# Side-chain swaps in a minibinder against 7,8-dihydroneopterin aldolase

Our target was 7,8-dihydroneopterin aldolase from Coriobacteriia: MDAIVISDLEVFAYHGVFPEENALGQKLLVSLRLEVDLRPAGERDDLSASVDYGAVCRLADGFLRAHVFKLIEAAAEGLASEILAQFPTVEAVEVQIKKPWAPIGLPLAYAGVEIRRERRR

Our starting design was a helical minibinder of 69 residues: GLKEHGLFWAKQIKENIDEYEEHHGKKKAKKLLKLAKDFEKGVPKLRGKAQKKLTESFLKKITDVARAQ

Modelled complex:
Amino acid sequence: MDAIVISDLEVFAYHGVFPEENALGQKLLVSLRLEVDLRPAGERDDLSASVDYGAVCRLADGFLRAHVFKLIEAAAEGLASEILAQFPTVEAVEVQIKKPWAPIGLPLAYAGVEIRRERRR
Amino acid sequence: GLKEHGLFWAKQIKENIDEYEEHHGKKKAKKLLKLAKDFEKGVPKLRGKAQKKLTESFLKKITDVARAQ
């Protein structure tokens, strides 16, 4: 399936189970893969046949800032639901939320979740 | 562990100080930064119970600063 890709959108949010996360907040990295047939938009040079990825980015930022989830799994689930609800042409959405440098005592670039949700038919 | 959790927050504050300034204000960000730097200097000098106590104190202090009026 064709897709629109948004990579590592920076969102400052307060999700988490630790008091420090809820109080201080942290920068999360959000990546989205929006599965949509891009042929009509490409053939007609018509934005209305595609998905306004700027609007998707603003929705993702706003949604994640408006809520405080304990689990980033829940944040990803809610964001996927909201994207599918607000952008009818998207057939499926992949949501990745990364916490850079998670505190596990070993070197890593991030820890995170990845989900894929399809439009129910 | 606990020490690694404290070091995560110290590094997070230092590396993203502009974000904490934007979202919490200059006064709080300055306090957070000082606490983070002091913790990074102090925690390697300790072991066991003392290290745990320093880390717990640090985590409480940054939370209190962030939540202050």

Let's begin with the site. On the target, a short helix ran from Pro19 to Leu24, flanked by the loop residues Phe18 and Gly25. Nearby lay Phe12, Gln26 and Lys27 on strands, and a loop carrying Trp101, Ala102 and Pro103. The binder laid its first helix across this surface, while its third helix met the target's short helix.

Every structure and every shift in binding you will meet here came from computation, and none from experiment. Each round made a swap in the baseline, meaning the best design up to that point, and was judged against it.

## Round 1: A66E

Swapping the binder's Ala66 for glutamate made the design less likely to bind, by the model. From the third helix, the alanine had rested against the target's Ala23 and Leu24, whereas the glutamate kept only Ala23. Contacts along the binder's first helix shifted too. A longer, charged side chain was probably a poor match for this nonpolar spot, and the starting design remained the baseline.

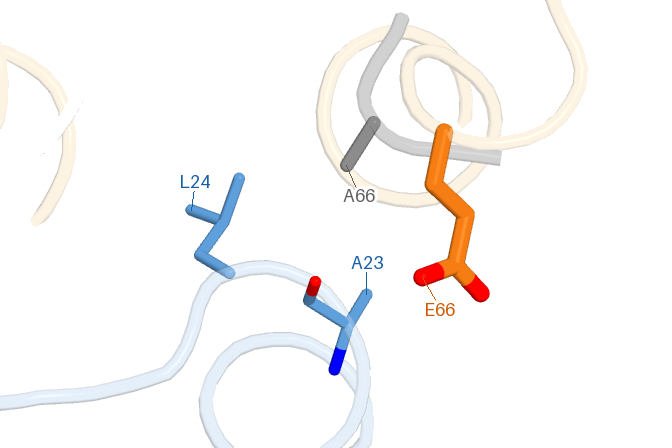
The A66E swap beside the target's Ala23 and Leu24, with the old side chain in gray, the new one in orange and target residues in blue. Dashes in these pictures mark polar contacts in a single prediction; the text goes by what most predictions agree on, which may be fewer bonds.

## Round 2: Y20T

With threonine in place of the binder's Tyr20, the model found binding about as likely as before. The tyrosine, on the first helix, had touched the target's Phe12 and Leu24 and formed a hydrogen bond to the backbone of Gly25. Threonine made no lasting contact. Perhaps the tyrosine had contributed little on balance, or perhaps changes elsewhere compensated, such as a new salt bridge from the binder's Glu19 to the target's Lys27. The swap was not kept.

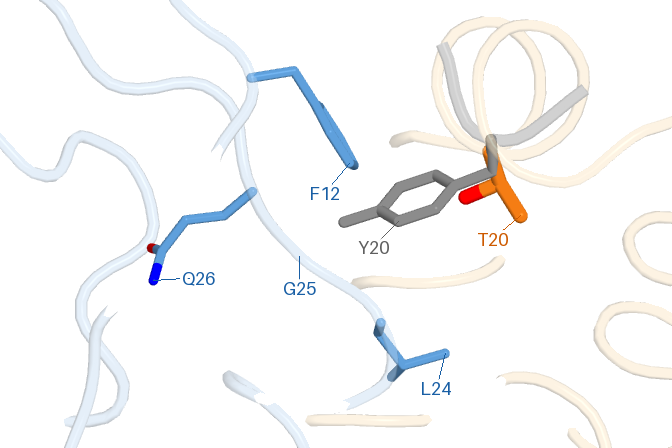
The Y20T swap with the target's Phe12, Leu24, Gly25 and Gln26.

## Round 3: Q12Y

Next, the binder's Gln12 became tyrosine, and the model judged the design more likely to bind. Glutamine at this first-helix position had only grazed the target's Gln26 and Lys27. Tyrosine settled against Gln26 and hydrogen-bonded to the backbone of Lys27, although the binder's Asn16 lost its own bond to that lysine. A broad ring tipped with a hydroxyl can pack and bond at once, which plausibly suited this strand. Q12Y entered the baseline.

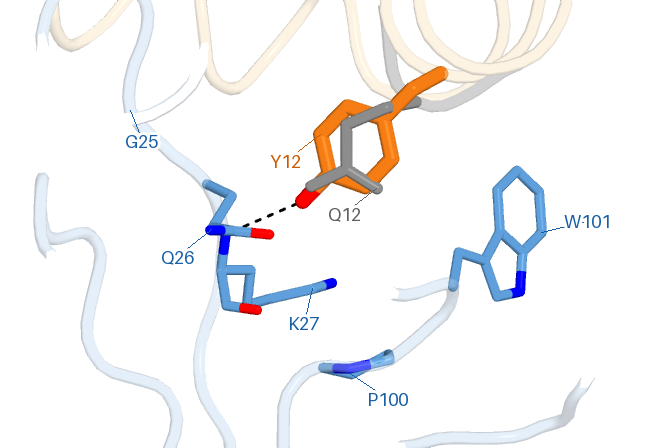
The Q12Y swap among the target's Gly25, Gln26, Lys27, Pro100 and Trp101.

## Round 4: R67V

Replacing the binder's Arg67 with valine left the predicted chance of binding essentially unchanged. Both side chains leaned from the third helix onto the target's Ala23. That suggests the contact needed only a little hydrocarbon surface, with no special role for arginine's charge. Arg67 stayed.

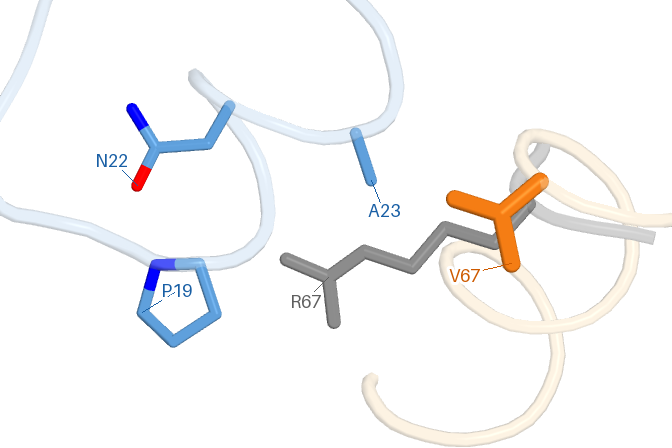
The R67V swap near the target's Pro19, Asn22 and Ala23.

## Round 5: W9Q

When the binder's Trp9 gave way to glutamine, binding became less likely in the model. From the first helix, the large indole ring had spanned Glu20, Glu21 and Leu24 on the target's short helix. Glutamine reached only Glu20. The likely cost was the lost coverage, particularly over the nonpolar leucine, and the baseline kept its tryptophan.

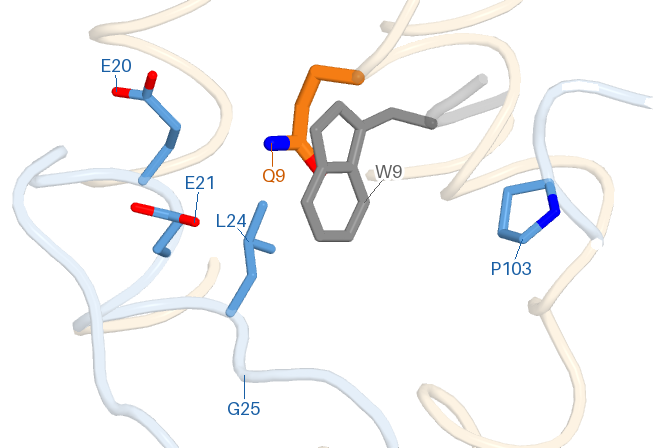
The W9Q swap with the target's Glu20, Glu21, Leu24, Gly25 and Pro103.

## Round 6: H5L

Leucine in place of the binder's His5 was neither more nor less likely to bind, by the model. The histidine, early in the first helix, had lain against the target's Phe18 and hydrogen-bonded to Glu20. Leucine gave those up and met the target's Pro103 instead. The hydrogen bond appeared dispensable, but the trade brought no advantage, so His5 remained.

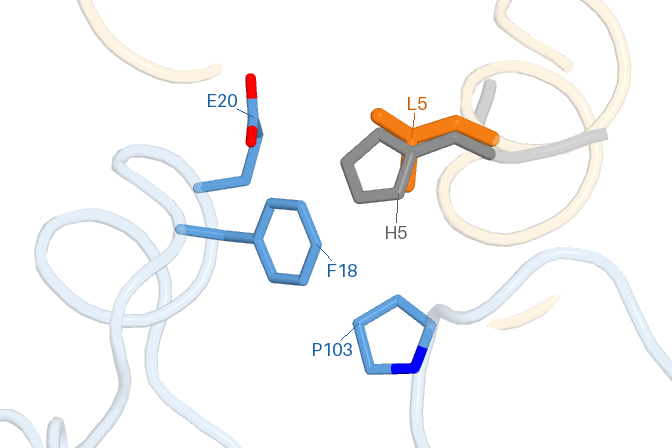
The H5L swap beside the target's Phe18, Glu20 and Pro103.

## Round 7: E15I

Changing the binder's Glu15 to isoleucine lowered the modelled likelihood of binding. Both residues reached from the first helix to the target's Trp101, so that contact alone did not explain the result. Nearby, the binder's Trp9 came away from the target's Leu24, and its Tyr12 switched backbone partners from the target's Lys27 to Gly25. The branched side chain may have unsettled its neighbors. The swap was dropped.

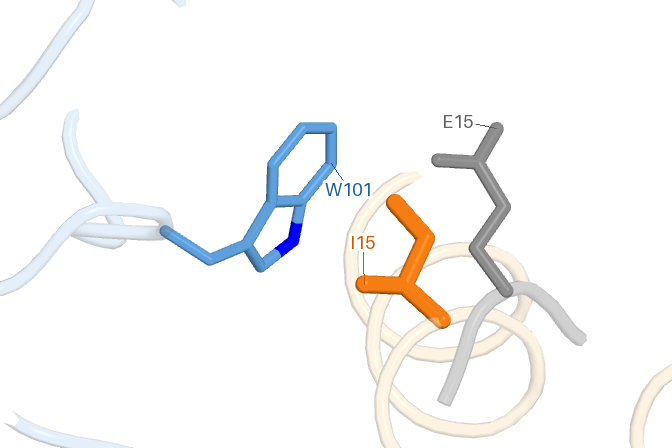
The E15I swap next to the target's Trp101.

## Round 8: L59H

The model saw about the same chance of binding after the binder's Leu59 became histidine. This third-helix leucine had touched the target's Glu20, and histidine kept the contact while adding a hydrogen bond. But notice that the binder's His5 lost its bond to the same glutamate, so one partner may simply have replaced another. The baseline stood.

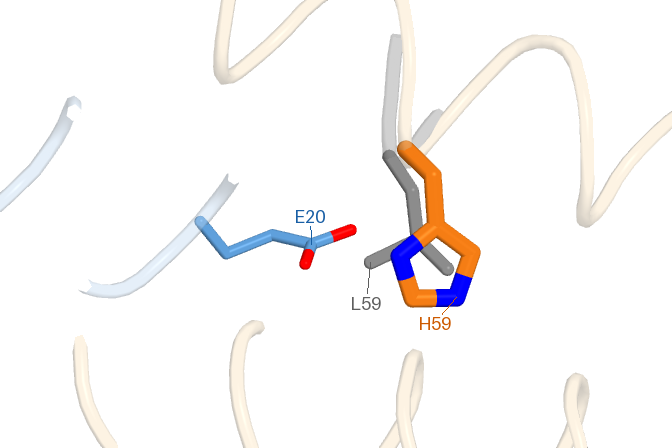
The L59H swap next to the target's Glu20.

## Round 9: A66L

Putting leucine in place of the binder's Ala66 made the design far less likely to bind, according to the model. Like alanine, leucine touched the target's Ala23 and Leu24. Around it, however, the binder's His24 stopped packing against the target's Leu24, and its Arg67 and Glu19 lost the target's Ala23 and Phe12, respectively, though other contacts formed. Taken with the glutamate result, this suggests a tight space where a larger side chain, charged or not, disturbed the fit. Alanine stayed.

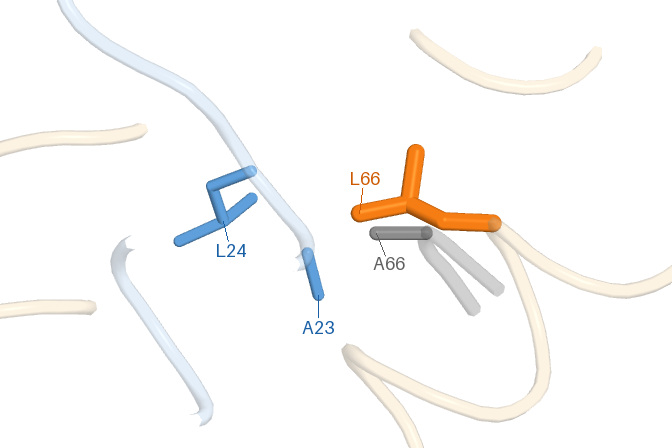
The A66L swap beside the target's Ala23 and Leu24.

## Round 10: H5I

Swapping the binder's His5 for isoleucine made no real difference to how likely binding was in the model. The histidine's contacts with the target's Phe18 and Glu20 disappeared, and isoleucine merely brushed Pro103, Ile104 and Gly105 on the target. As with leucine, little seemed to depend on this position. The swap was left behind.

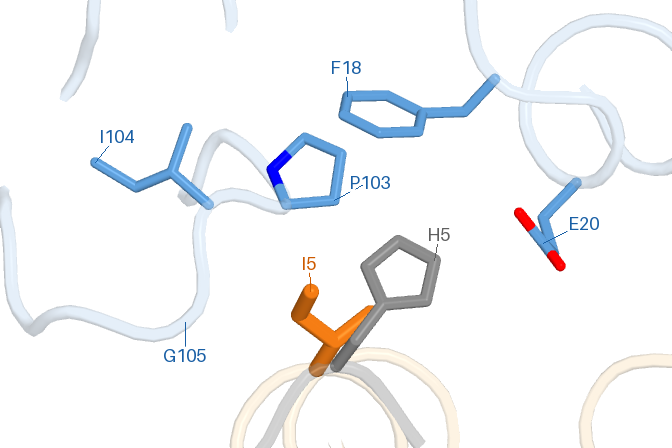
The H5I swap with the target's Phe18, Glu20, Pro103, Ile104 and Gly105.

## Round 11: H23W

With tryptophan replacing the binder's His23, the design was predicted to be less likely to bind. Either ring, late in the first helix, lay against the target's Phe12, so the extra bulk found no new partner. Meanwhile the binder's Glu19 left Phe12 and formed a salt bridge with the target's Lys27. Crowding was one possibility, but the contacts gave no clear cause. His23 was retained.

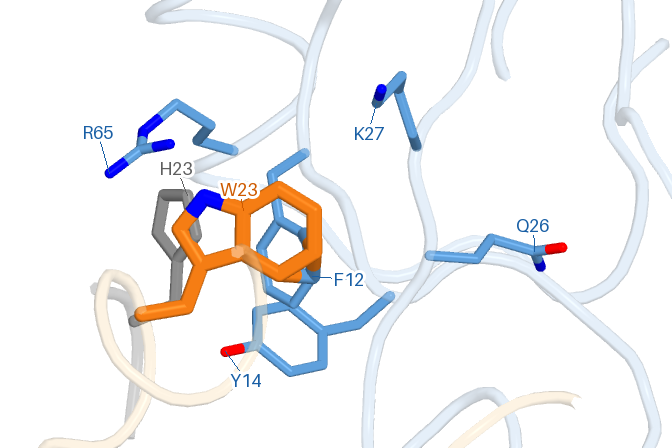
The H23W swap among the target's Phe12, Tyr14, Gln26, Lys27 and Arg65.

## Round 12: T63I

The binder's Thr63 then became isoleucine, and the computed likelihood of binding held steady. Threonine, on the third helix, had touched the target's Ala23, and isoleucine extended that reach to Pro19 and Glu20. So wider contact did not by itself make a better design, for reasons the contacts left unclear. Threonine stayed in the baseline.

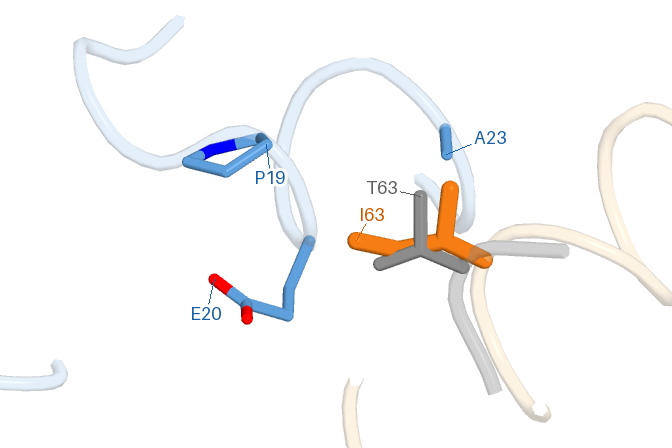
The T63I swap near the target's Pro19, Glu20 and Ala23.

## Round 13: N16Q

Lengthening the binder's Asn16 to glutamine gave a design about equally likely to bind, by the model. From the first helix, asparagine had scarcely reached the target's Lys27. Glutamine bonded to that residue's backbone and touched the target's Gln26 and Trp101. However, the binder's Phe8 lost the target's Ala102, and its Trp9 lost the target's Leu24. Gains and losses may have cancelled, and the swap was not carried forward.

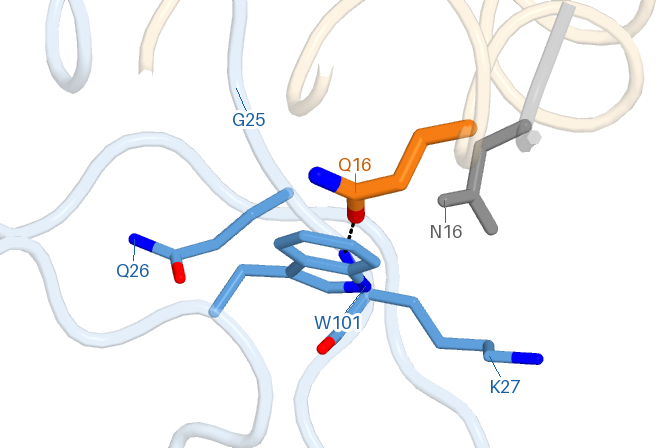
The N16Q swap with the target's Gly25, Gln26, Lys27 and Trp101.

## Round 14: N16Y

Tyrosine in place of the binder's Asn16 made binding less likely, in the model's estimate. Where asparagine had hardly touched the target, the ring lay against its Gln26, Lys27 and Trp101. But the binder's Tyr12 moved its backbone bond from the target's Lys27 to Gly25, and the binder's Tyr20 lost its hold on the target's Gly25 and Phe12. A third tyrosine along this helical face may have crowded the other two. Asn16 remained.

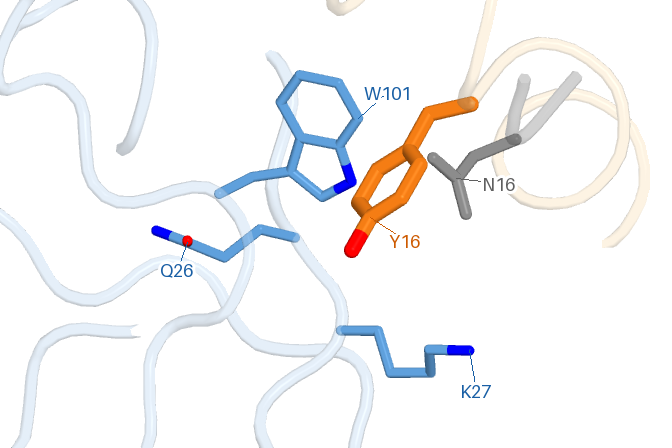
The N16Y swap beside the target's Gln26, Lys27 and Trp101.

## Round 15: Y20L

When the binder's Tyr20 became leucine, the model rated the design far more likely to bind. Leucine kept the contact with the target's Leu24 while giving up Phe12 and the hydrogen bond to Gly25. The binder's Tyr12 now bonded to that glycine's backbone instead of the target's Lys27. Both Tyr12 and its neighbor Ile13 closed onto the target's Leu24, as the binder's Ile62 drew away.

Why might that have helped? A compact nonpolar side chain plausibly let the first helix fit more snugly around the target's leucine. Threonine, tried before Tyr12 was present, had been smaller too, but had failed to hold that contact. The shift of Tyr12 was probably not enough alone, since it had also appeared in rounds that brought no gain. Y20L joined Q12Y in the baseline.

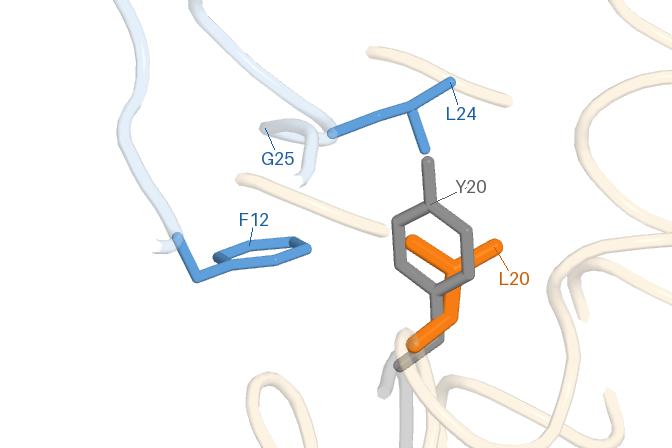
The Y20L swap with the target's Phe12, Leu24 and Gly25.

## Round 16: K11I

Exchanging the binder's Lys11 for isoleucine left the design about as likely to bind in the model. Both first-helix side chains rested on the target's Trp101, so lysine's hydrocarbon stem probably already supplied what isoleucine offered. The binder's Glu19 also came near the similarly charged Glu10 of the target. Lys11 was kept.

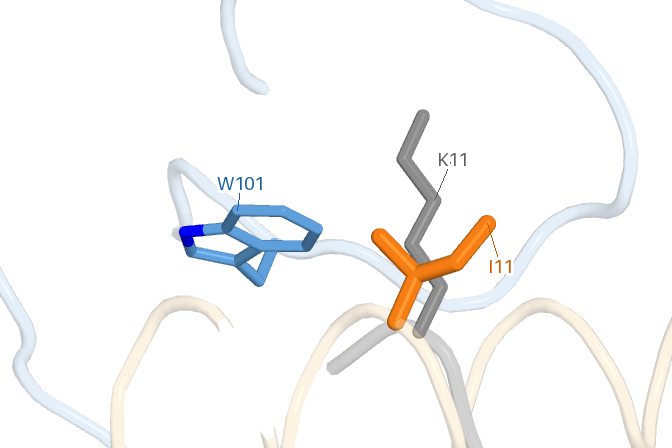
The K11I swap next to the target's Trp101.

## The resulting design: Q12Y+Y20L

The best design of the series carried Q12Y+Y20L: GLKEHGLFWAKYIKENIDELEEHHGKKKAKKLLKLAKDFEKGVPKLRGKAQKKLTESFLKKITDVARAQ

By the model, it was far more likely to bind than the starting design, and its interface was predicted with confidence.

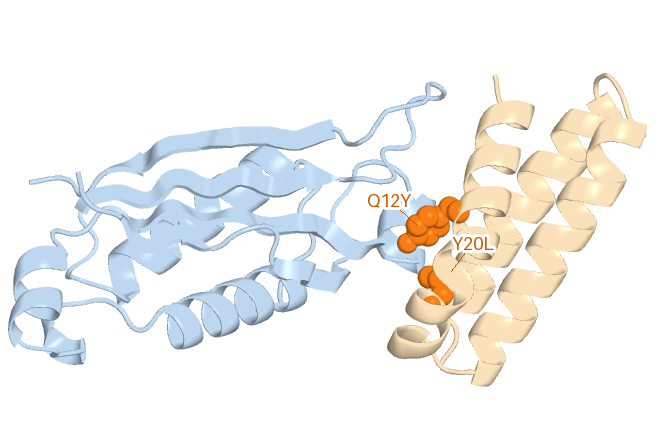
The whole final complex, with the target in pale blue, the binder in pale orange and the side chains of Q12Y+Y20L as orange spheres.

## What this target wanted from a binder

So what should you take away? The predictions favored a close nonpolar fit around the target's Leu24, supplied by the binder's Trp9, Tyr12, Ile13, Leu20, His24, Leu32 and Ala66. Within that group they preferred a broad aromatic ring at position 9, a tyrosine able to pack and bond to the target's backbone at 12, a medium-sized nonpolar side chain at 20, and a very small one at 66. The binder's Phe8 covered the target's Trp101 loop, though no swap tested it.

Binder positions 5, 11, 59, 63 and 67 tolerated the swaps tried without gaining from them. What the predictions disfavored was enlarging Ala66, trading Trp9 for a smaller polar residue, putting isoleucine at 15, or adding a bulky ring at 16 or 23. Overall, they favored side chains that appeared to fit the site while leaving their neighbors room to do the same.